Nanobody mutations against a bacterial prevent-host-death protein

A single glutamate is the only acidic residue in this site on a bacterial prevent-host-death family protein. The site combines helical surfaces with a short, glycine-rich loop, and the binder is a nanobody. The structures and binding effects described here are computed predictions, presumably sensible estimates, and none is a measurement.

Target sequence: MTFKETVILAIKLAHRQQQELVVGREDGRWEIVPITDARSDQLRPSVIVTGAGLKYPEHEDLYARLVAEGA

Starting nanobody: QVQLVESGGGVVQPGRSLRLSCAASGFTSSNGLMGWYRQAPGKQRELVASIILLGDITNYADSVKGRFTISRDNSKNTMYLQMNSLKPEDTAVYYCAKDIYVGGRLQDYWGQGTQVTVSS

Predicted structure:
């Protein structure tokens, strides 16, 4: 899945599960993990998603750049 | 200044349709959650439909599934609620709302409401 597709899926999951998730890069793949998962701070690059979208403005900026790059 | 303004309410017969609009201004992000809520006399405000703006992910209350459709236009400045097959039980004041993160905190913004009355 692309970064954009993974983020959209993660927002849907975060909304349903009422929890924050991290979308981040590992081993050439985009991964979705709960923010409480031990791996969450090891994924790079990464964004924090909630049921209302991206949590921080710097993650909105990163999202826009990665989507533009076709990641 | 951020602002939400509802329109499109009115009095209609059962089985008819209405389309509500929520015009948003002063918001700069394509992020956030928008929704329609309603409150009937003597009842608590309830969620009717919501849309997560990033990805256009929709959700509906069970009582309106298959009858109501939330959408927004290409400019992303206006949200709509298409209400088909209206019933007297849909009578309420309808509010649009937007939840956005500001500095990591979720903030909510509300419109003034528009009355929908379904009666013969």
């Amino acid at each position: 899945m692309t970064f954009k597709e993974t983020v959209i899926l993660a927002i849907k999951l975060a909304h349903r599960q009422q929890q924050e998730l991290v979308v981040g890069r590992e081993d050439g793949r985009w991964e979705i993990v709960p923010i409480t998962d031990a791996r969450s701070d090891q994924l790079r690059p990464s964004v924090i998603v909630t049921g209302a979208g991206l949590k921080y403005p710097e993650h909105e900026d990163l999202y826009a750049r990665l989507v533009a790059e076709g990641a | 200044q951020v602002q939400l303004v509802e329109s499109g309410g009115g009095v209609v017969q059962p089985g008819r349709s209405l389309r509500l609009s929520c015009a948003a201004s002063g918001f700069t992000s394509s992020n956030g959650l928008m929704g329609w809520y309603r409150q009937a006399p003597g009842k608590q405000r309830e969620l009717v439909a919501s849309i997560i703006l990033l990805g256009d992910i929709t959700n509906y209350a069970d009582s309106v599934k298959g009858r109501f459709t939330i959408s927004r236009d290409n400019s992303k400045n206006t949200m709509y609620l298409q209400m088909n097959s209206l019933k007297p039980e849909d009578t309420a004041v309808y509010y649009c709302a937007k939840d956005i993160y500001v500095g990591g905190r979720l903030q909510d913004y509300w419109g003034q409401g528009t009355q929908v009355t379904v009666s013969s």

Numbering is sequential along each chain and follows no antibody scheme. Each mutant is built on the running best, initially the starting nanobody, and compared with it.

Q: In the binder's CDR1, G32 shares a backbone-to-backbone hydrogen bond with target A52. What does G32E do?

A: It is predicted to destabilize the complex. No reliable binding pose emerges. With the two backbones so close, there may be little room for a side chain.

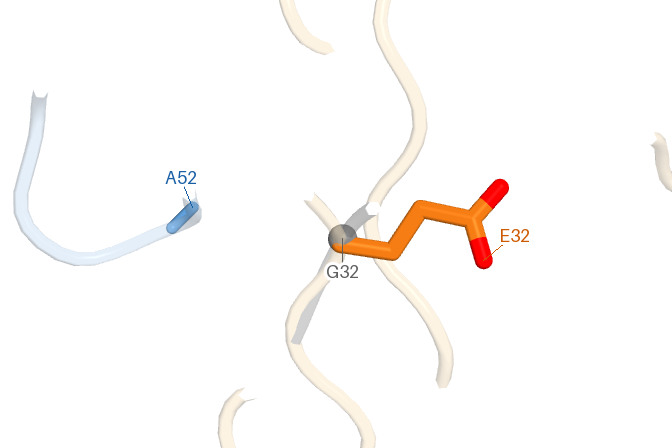
G32E overlaid on the earlier pose near target A52, with the old side chain in gray, the new in orange and target residues in blue. These views use one predicted model apiece and draw its polar contacts as dashes; the discussion ignores those that don't recur across predictions.

Q: G32L puts an uncharged side chain at the same backbone contact with target A52. How does it fare?

A: This mutant is expected to be a weaker binder. Its placement is uncertain too, which suggests that glutamate's charge is not the whole problem.

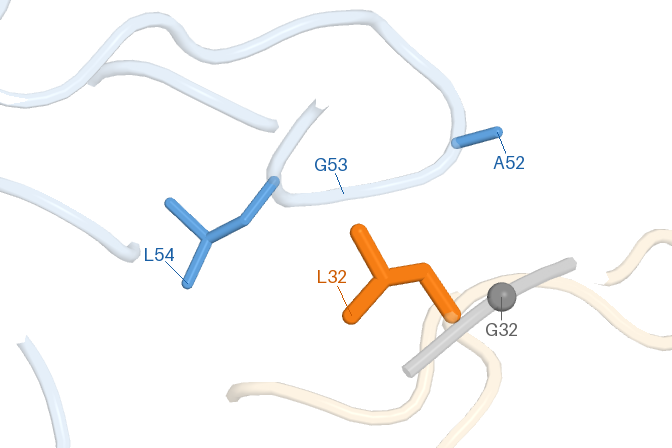
G32L overlaid on the earlier pose beside target A52, G53 and L54.

Q: Binder Y101, in CDR3, rests against target T50 and K55. What follows from Y101V?

A: Weaker binding is predicted. The mutant has no dependable pose, but a short valine probably cannot cover the loop as an aromatic ring does.

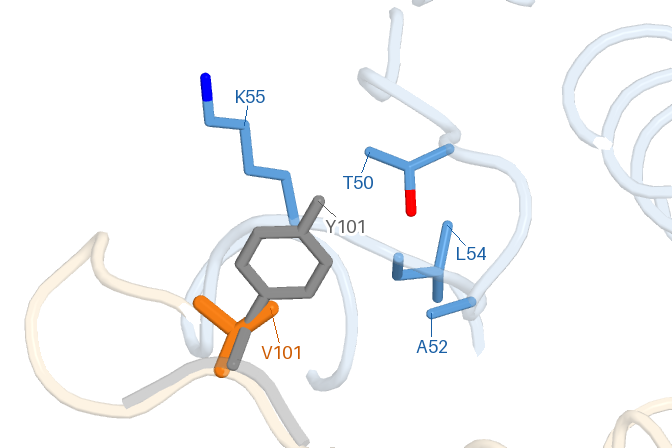
Y101V superimposed on the earlier pose, with target T50, A52, L54 and K55.

Q: Binder N31, in CDR1, touches target G53, L54 and E60 and hydrogen-bonds to the backbone of that leucine. What is the effect of N31F?

A: The mutation is predicted to destabilize the complex. The new contacts are unclear, though a phenyl ring cannot supply the amide's hydrogen bond, a likely cost.

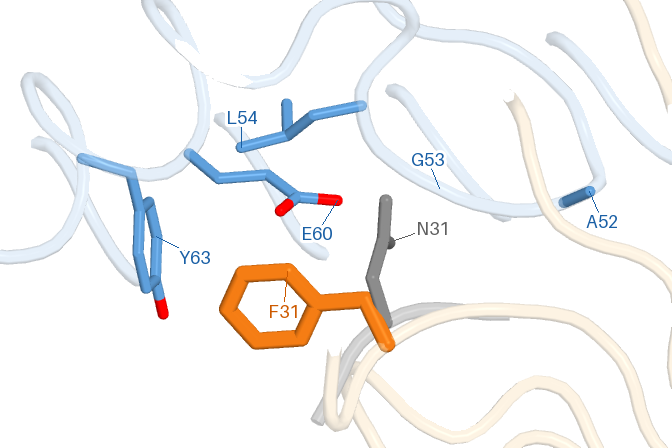
N31F among target A52, G53, L54, E60 and Y63.

Q: G32Y places a ring on the binder glycine that pairs with target A52. Is the expected binding stronger or weaker?

A: It is expected to be weaker, again without a settled pose. Acidic, aliphatic and aromatic replacements all lose, so glycine's small size or backbone freedom probably matters.

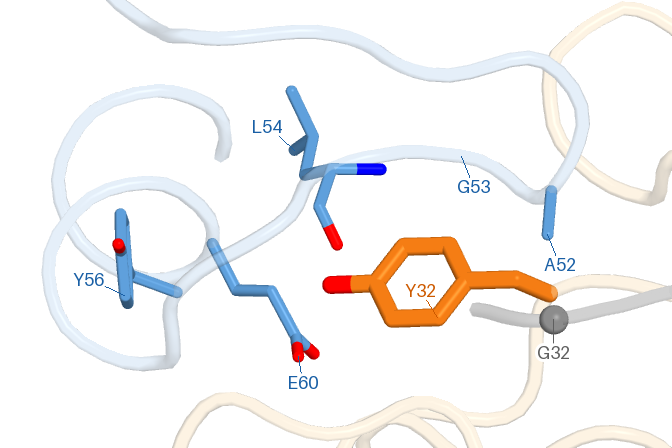
G32Y overlaid on the earlier pose near target A52, G53, L54, Y56 and E60.

Q: N31H offers a polar ring where the binder's asparagine bonds to the backbone of target L54. What happens?

A: A less stable complex is predicted, and its arrangement is uncertain. Histidine can form hydrogen bonds, but perhaps not with the geometry this loop requires.

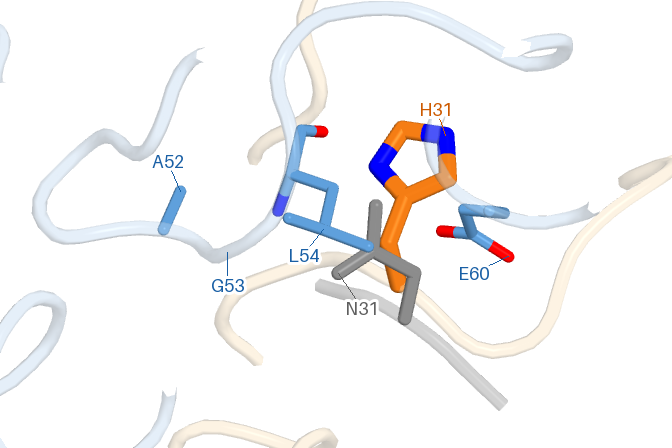
N31H beside target A52, G53, L54 and E60.

Q: The binder's own L54, in CDR2, lies against target I11, L54 and Y63. How does L54H compare?

A: It is expected to make a weaker binder. No convincing pose is found. A polar imidazole is plausibly a poor partner for this hydrophobic patch.

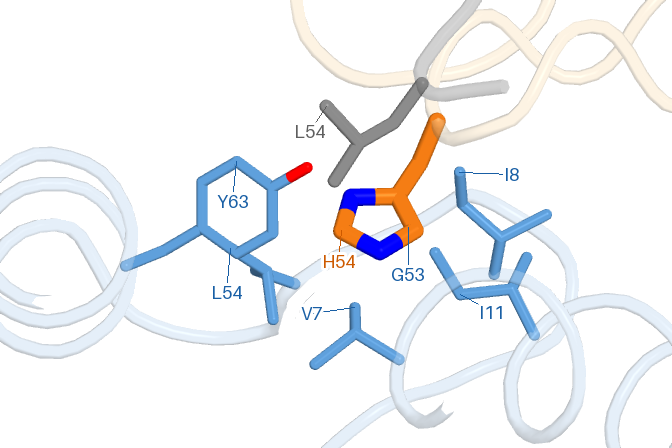
Binder L54H superimposed on the earlier pose, with target V7, I8, I11, L54 and Y63.

Q: Binder I52, also in CDR2, contacts I11 and H15 on a target helix. What comes of trimming it by one carbon with I52V?

A: This is predicted to stabilize the complex, and the mutant becomes the running best. V52 keeps target I11 and exchanges H15 for A52. Elsewhere, binder Y101 gains target L54, binder L106 gains target A52, and binder N31 loses target G53. The smaller side chain may let the nanobody settle more snugly against the loop.

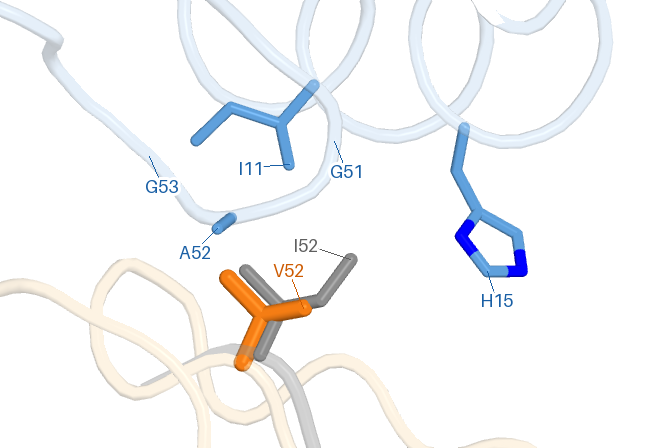
I52V with target I11, H15, G51, A52 and G53.

Q: Binder G104, in CDR3, only grazes target K55 and Y56. What does G104D bring?

A: The mutant is expected to bind more weakly than the running best. It cannot be placed reliably. Any attraction to the lysine may be outweighed by losing glycine's flexibility.

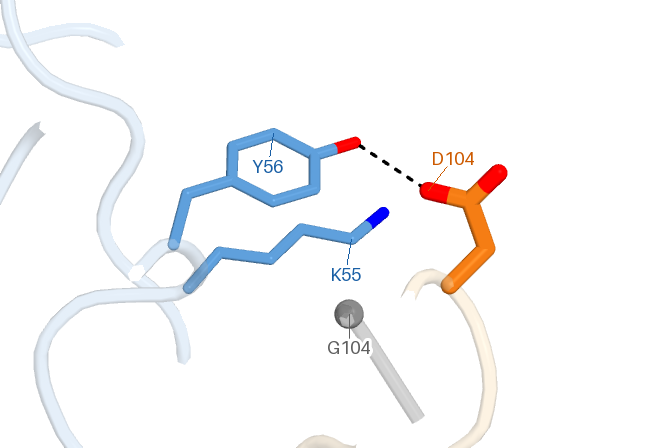
G104D near target K55 and Y56.

Q: L54M changes the binder leucine facing target I11, L54 and Y63 to an unbranched hydrophobic residue. What is the result?

A: It is predicted to destabilize the complex. Methionine touches the same residues, so the contacts do not explain the loss. Ordering a more flexible chain is one possible cost.

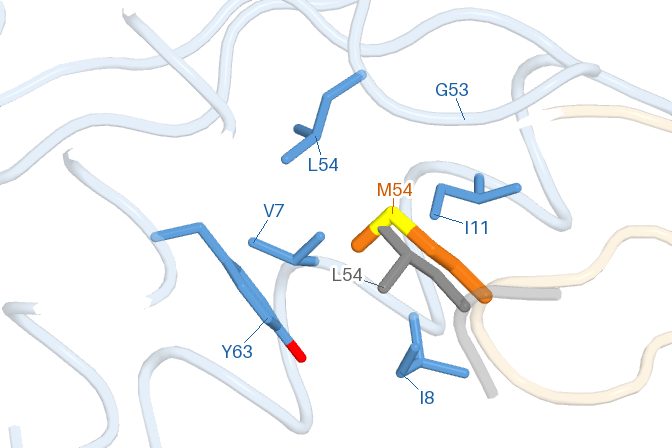
Binder L54M among target V7, I8, I11, L54 and Y63.

Q: In the running best, binder N31 hydrogen-bonds to both target E60 and the target L54 backbone. How does N31K fare?

A: It is expected to be a far weaker binder, with no trustworthy pose. Although lysine complements glutamate in charge, it is probably too long to reproduce asparagine's bonds.

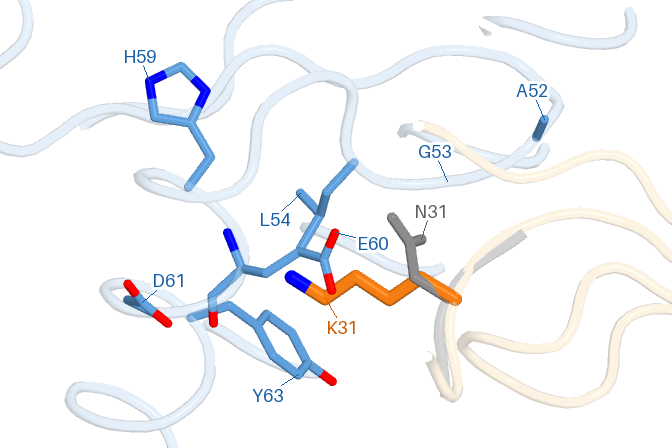
N31K overlaid on the earlier pose near target L54, H59, E60, D61 and Y63.

Q: N31M puts a neutral, flexible chain at that link to target L54 and E60. What is predicted?

A: The complex is predicted to be much less stable. Its geometry is unresolved, but methionine has no side-chain hydrogen-bond donor, which likely leaves both partners unserved.

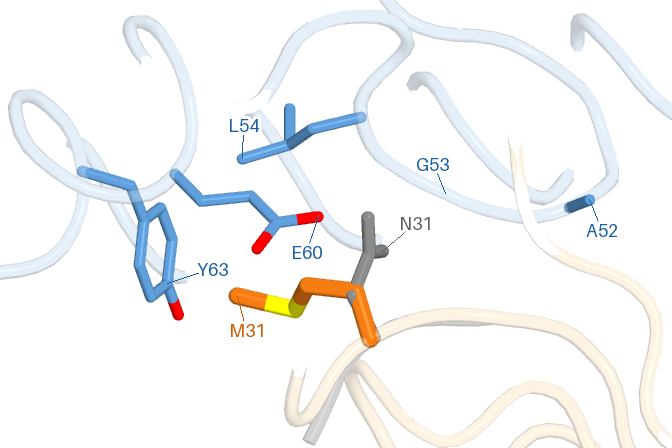
N31M with target A52, G53, L54, E60 and Y63.

Q: L54I moves the branch point of the binder side chain touching target I11, L54 and Y63. What does that do?

A: It is predicted to stabilize the complex, and L54I joins I52V in the running best. The contact partners are unchanged and leave the gain unexplained. Isoleucine's stiffer hydrophobic shape may fit better than leucine, methionine or histidine.

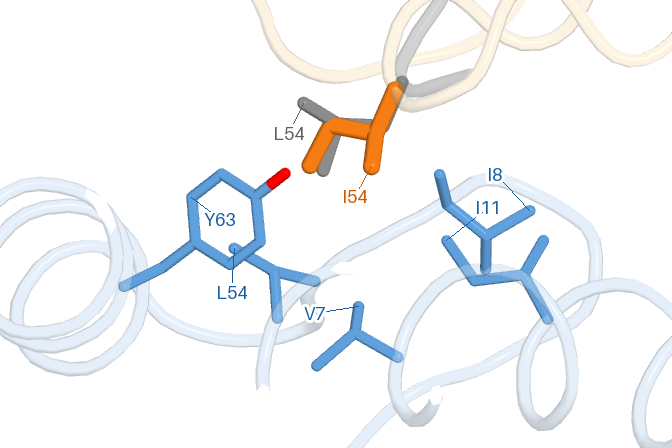
Binder L54I beside target V7, I8, I11, L54 and Y63.

Q: Binder Y101 now hydrogen-bonds to target T50 and lies across T50, L54 and K55. What about Y101L?

A: A weaker binder is expected. Leucine touches target G53 and K55 but loses T50 and L54. Together with the valine result, this suggests that tyrosine's reach and hydrogen bonding are useful.

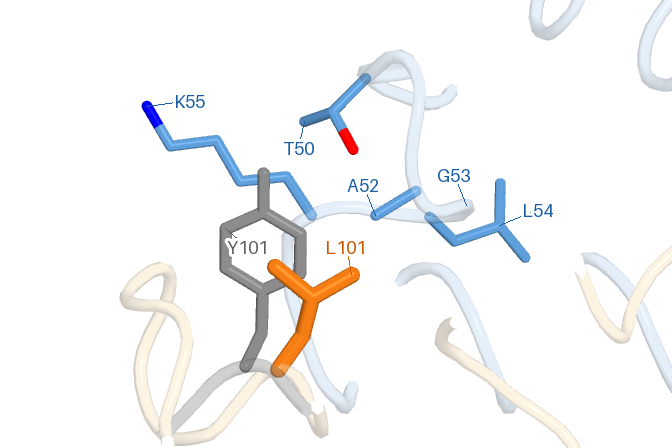
Y101L with target T50, A52, G53, L54 and K55.

Q: Binder G55, in CDR2, lightly brushes target I8. How does G55D affect the complex?

A: It is predicted to destabilize it greatly, and no clear pose remains. A carboxylate may be unwelcome beside isoleucine, or the CDR2 turn may depend on glycine.

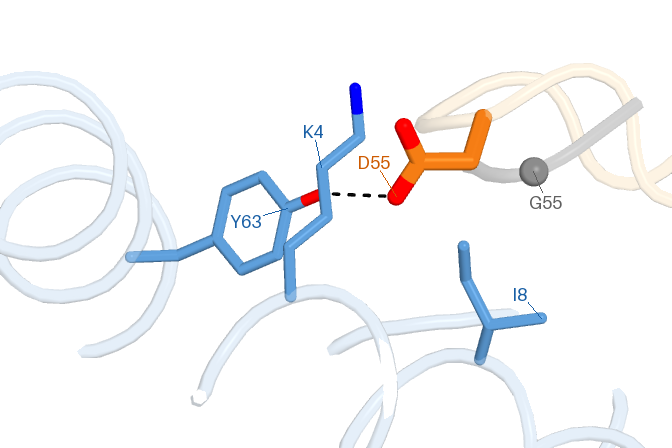
G55D near target K4, I8 and Y63.

Q: G104E brings a longer acid to the binder position skimming target K55 and Y56. How does it compare with the running best?

A: It is expected to bind more weakly. The glutamate contacts target Y56 and hydrogen-bonds to it, so the contacts do not account for the loss. Both acids may restrict CDR3 unfavorably.

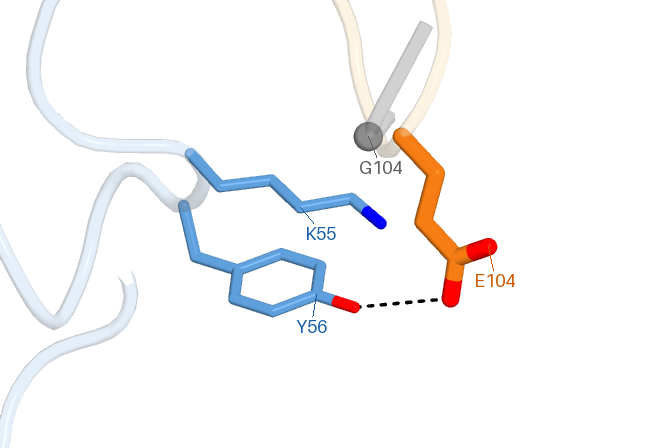
G104E beside target K55 and Y56.

Q: N31S shortens the binder residue bonded to target L54 and E60 while keeping it polar. What follows?

A: Much weaker binding is predicted, without a well-defined pose. Serine's hydroxyl probably cannot span both partners.

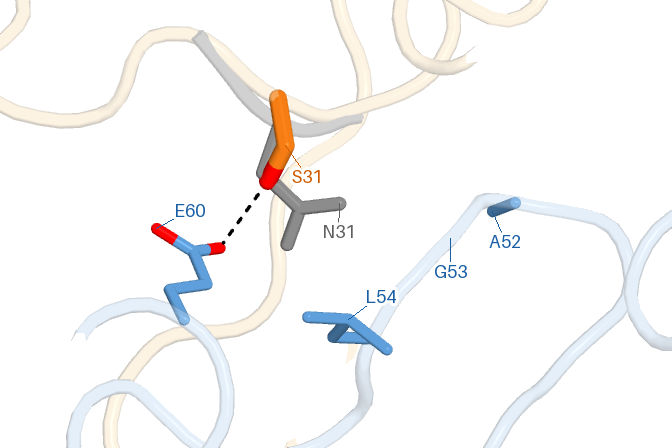
N31S near target A52, G53, L54 and E60.

Q: Binder D99, in CDR3, makes no consistent contact with the target. What does D99Q do?

A: It is predicted to stabilize the complex greatly, making I52V+L54I+D99Q the running best. Q99 has no lasting target contact either, so the contacts offer no explanation. Removing the charge might favor a CDR3 conformation suited to binding.

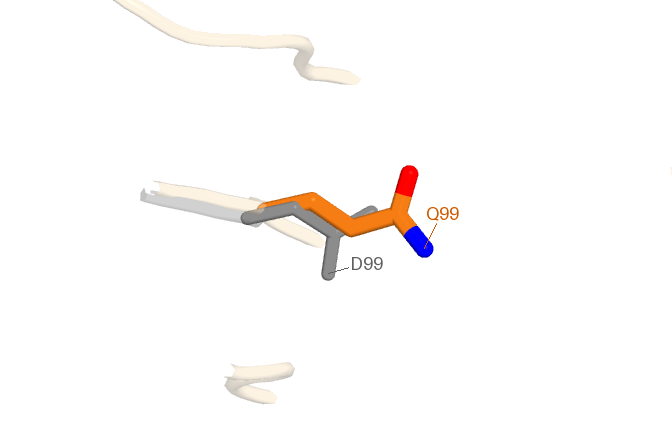
D99Q, with no target residue close enough to be drawn.

Q: N31D keeps the shape of the binder asparagine bonded to target L54 and E60 but makes it an acid. What is the outcome?

A: The mutant is expected to be a far weaker binder, and its pose is uncertain. Aspartate lacks the amide's donor group and probably repels target E60.

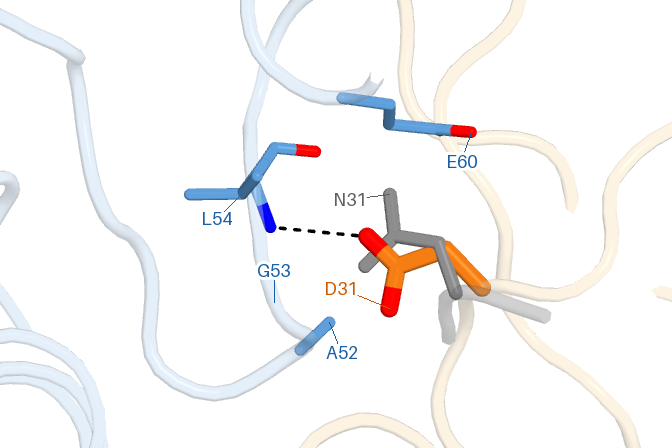
N31D beside target A52, G53, L54 and E60.

The best design overall is I52V+L54I+D99Q. It is expected to be a far stronger binder than the starting nanobody, and its modelled interface carries moderate confidence.

Final sequence: QVQLVESGGGVVQPGRSLRLSCAASGFTSSNGLMGWYRQAPGKQRELVASIVLIGDITNYADSVKGRFTISRDNSKNTMYLQMNSLKPEDTAVYYCAKQIYVGGRLQDYWGQGTQVTVSS

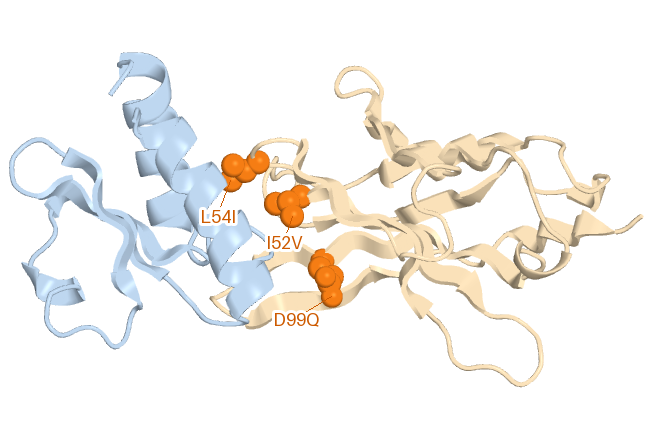
The whole final complex, with the target in pale blue, the binder in pale orange and the side chains changed from the start as orange spheres.

Along the target's loop, the predictions favor a precise polar fit. Binder G32 pairs with the backbone of target A52, while binder N31 links the target L54 backbone to E60, which also bonds to binder S29. Tyrosine is preferred at binder position 101, where it hydrogen-bonds to target T50 and covers A52, L54 and K55. Binder L106 adds contact with target A52.

Against the helices, the predictions favor branched hydrophobic side chains: binder V52 on target I11, and binder I54 on target I11, L54 and Y63. Binder I57 covers target I8, I11 and K12, although it is untested, as are binder S29 and L106. Away from direct contact, glutamine is strongly preferred to aspartate at binder position 99.

The predictions argue against replacing binder N31 or G32, shrinking Y101 to an aliphatic residue, using histidine or methionine at binder position 54, and putting acids in place of binder G55 or G104.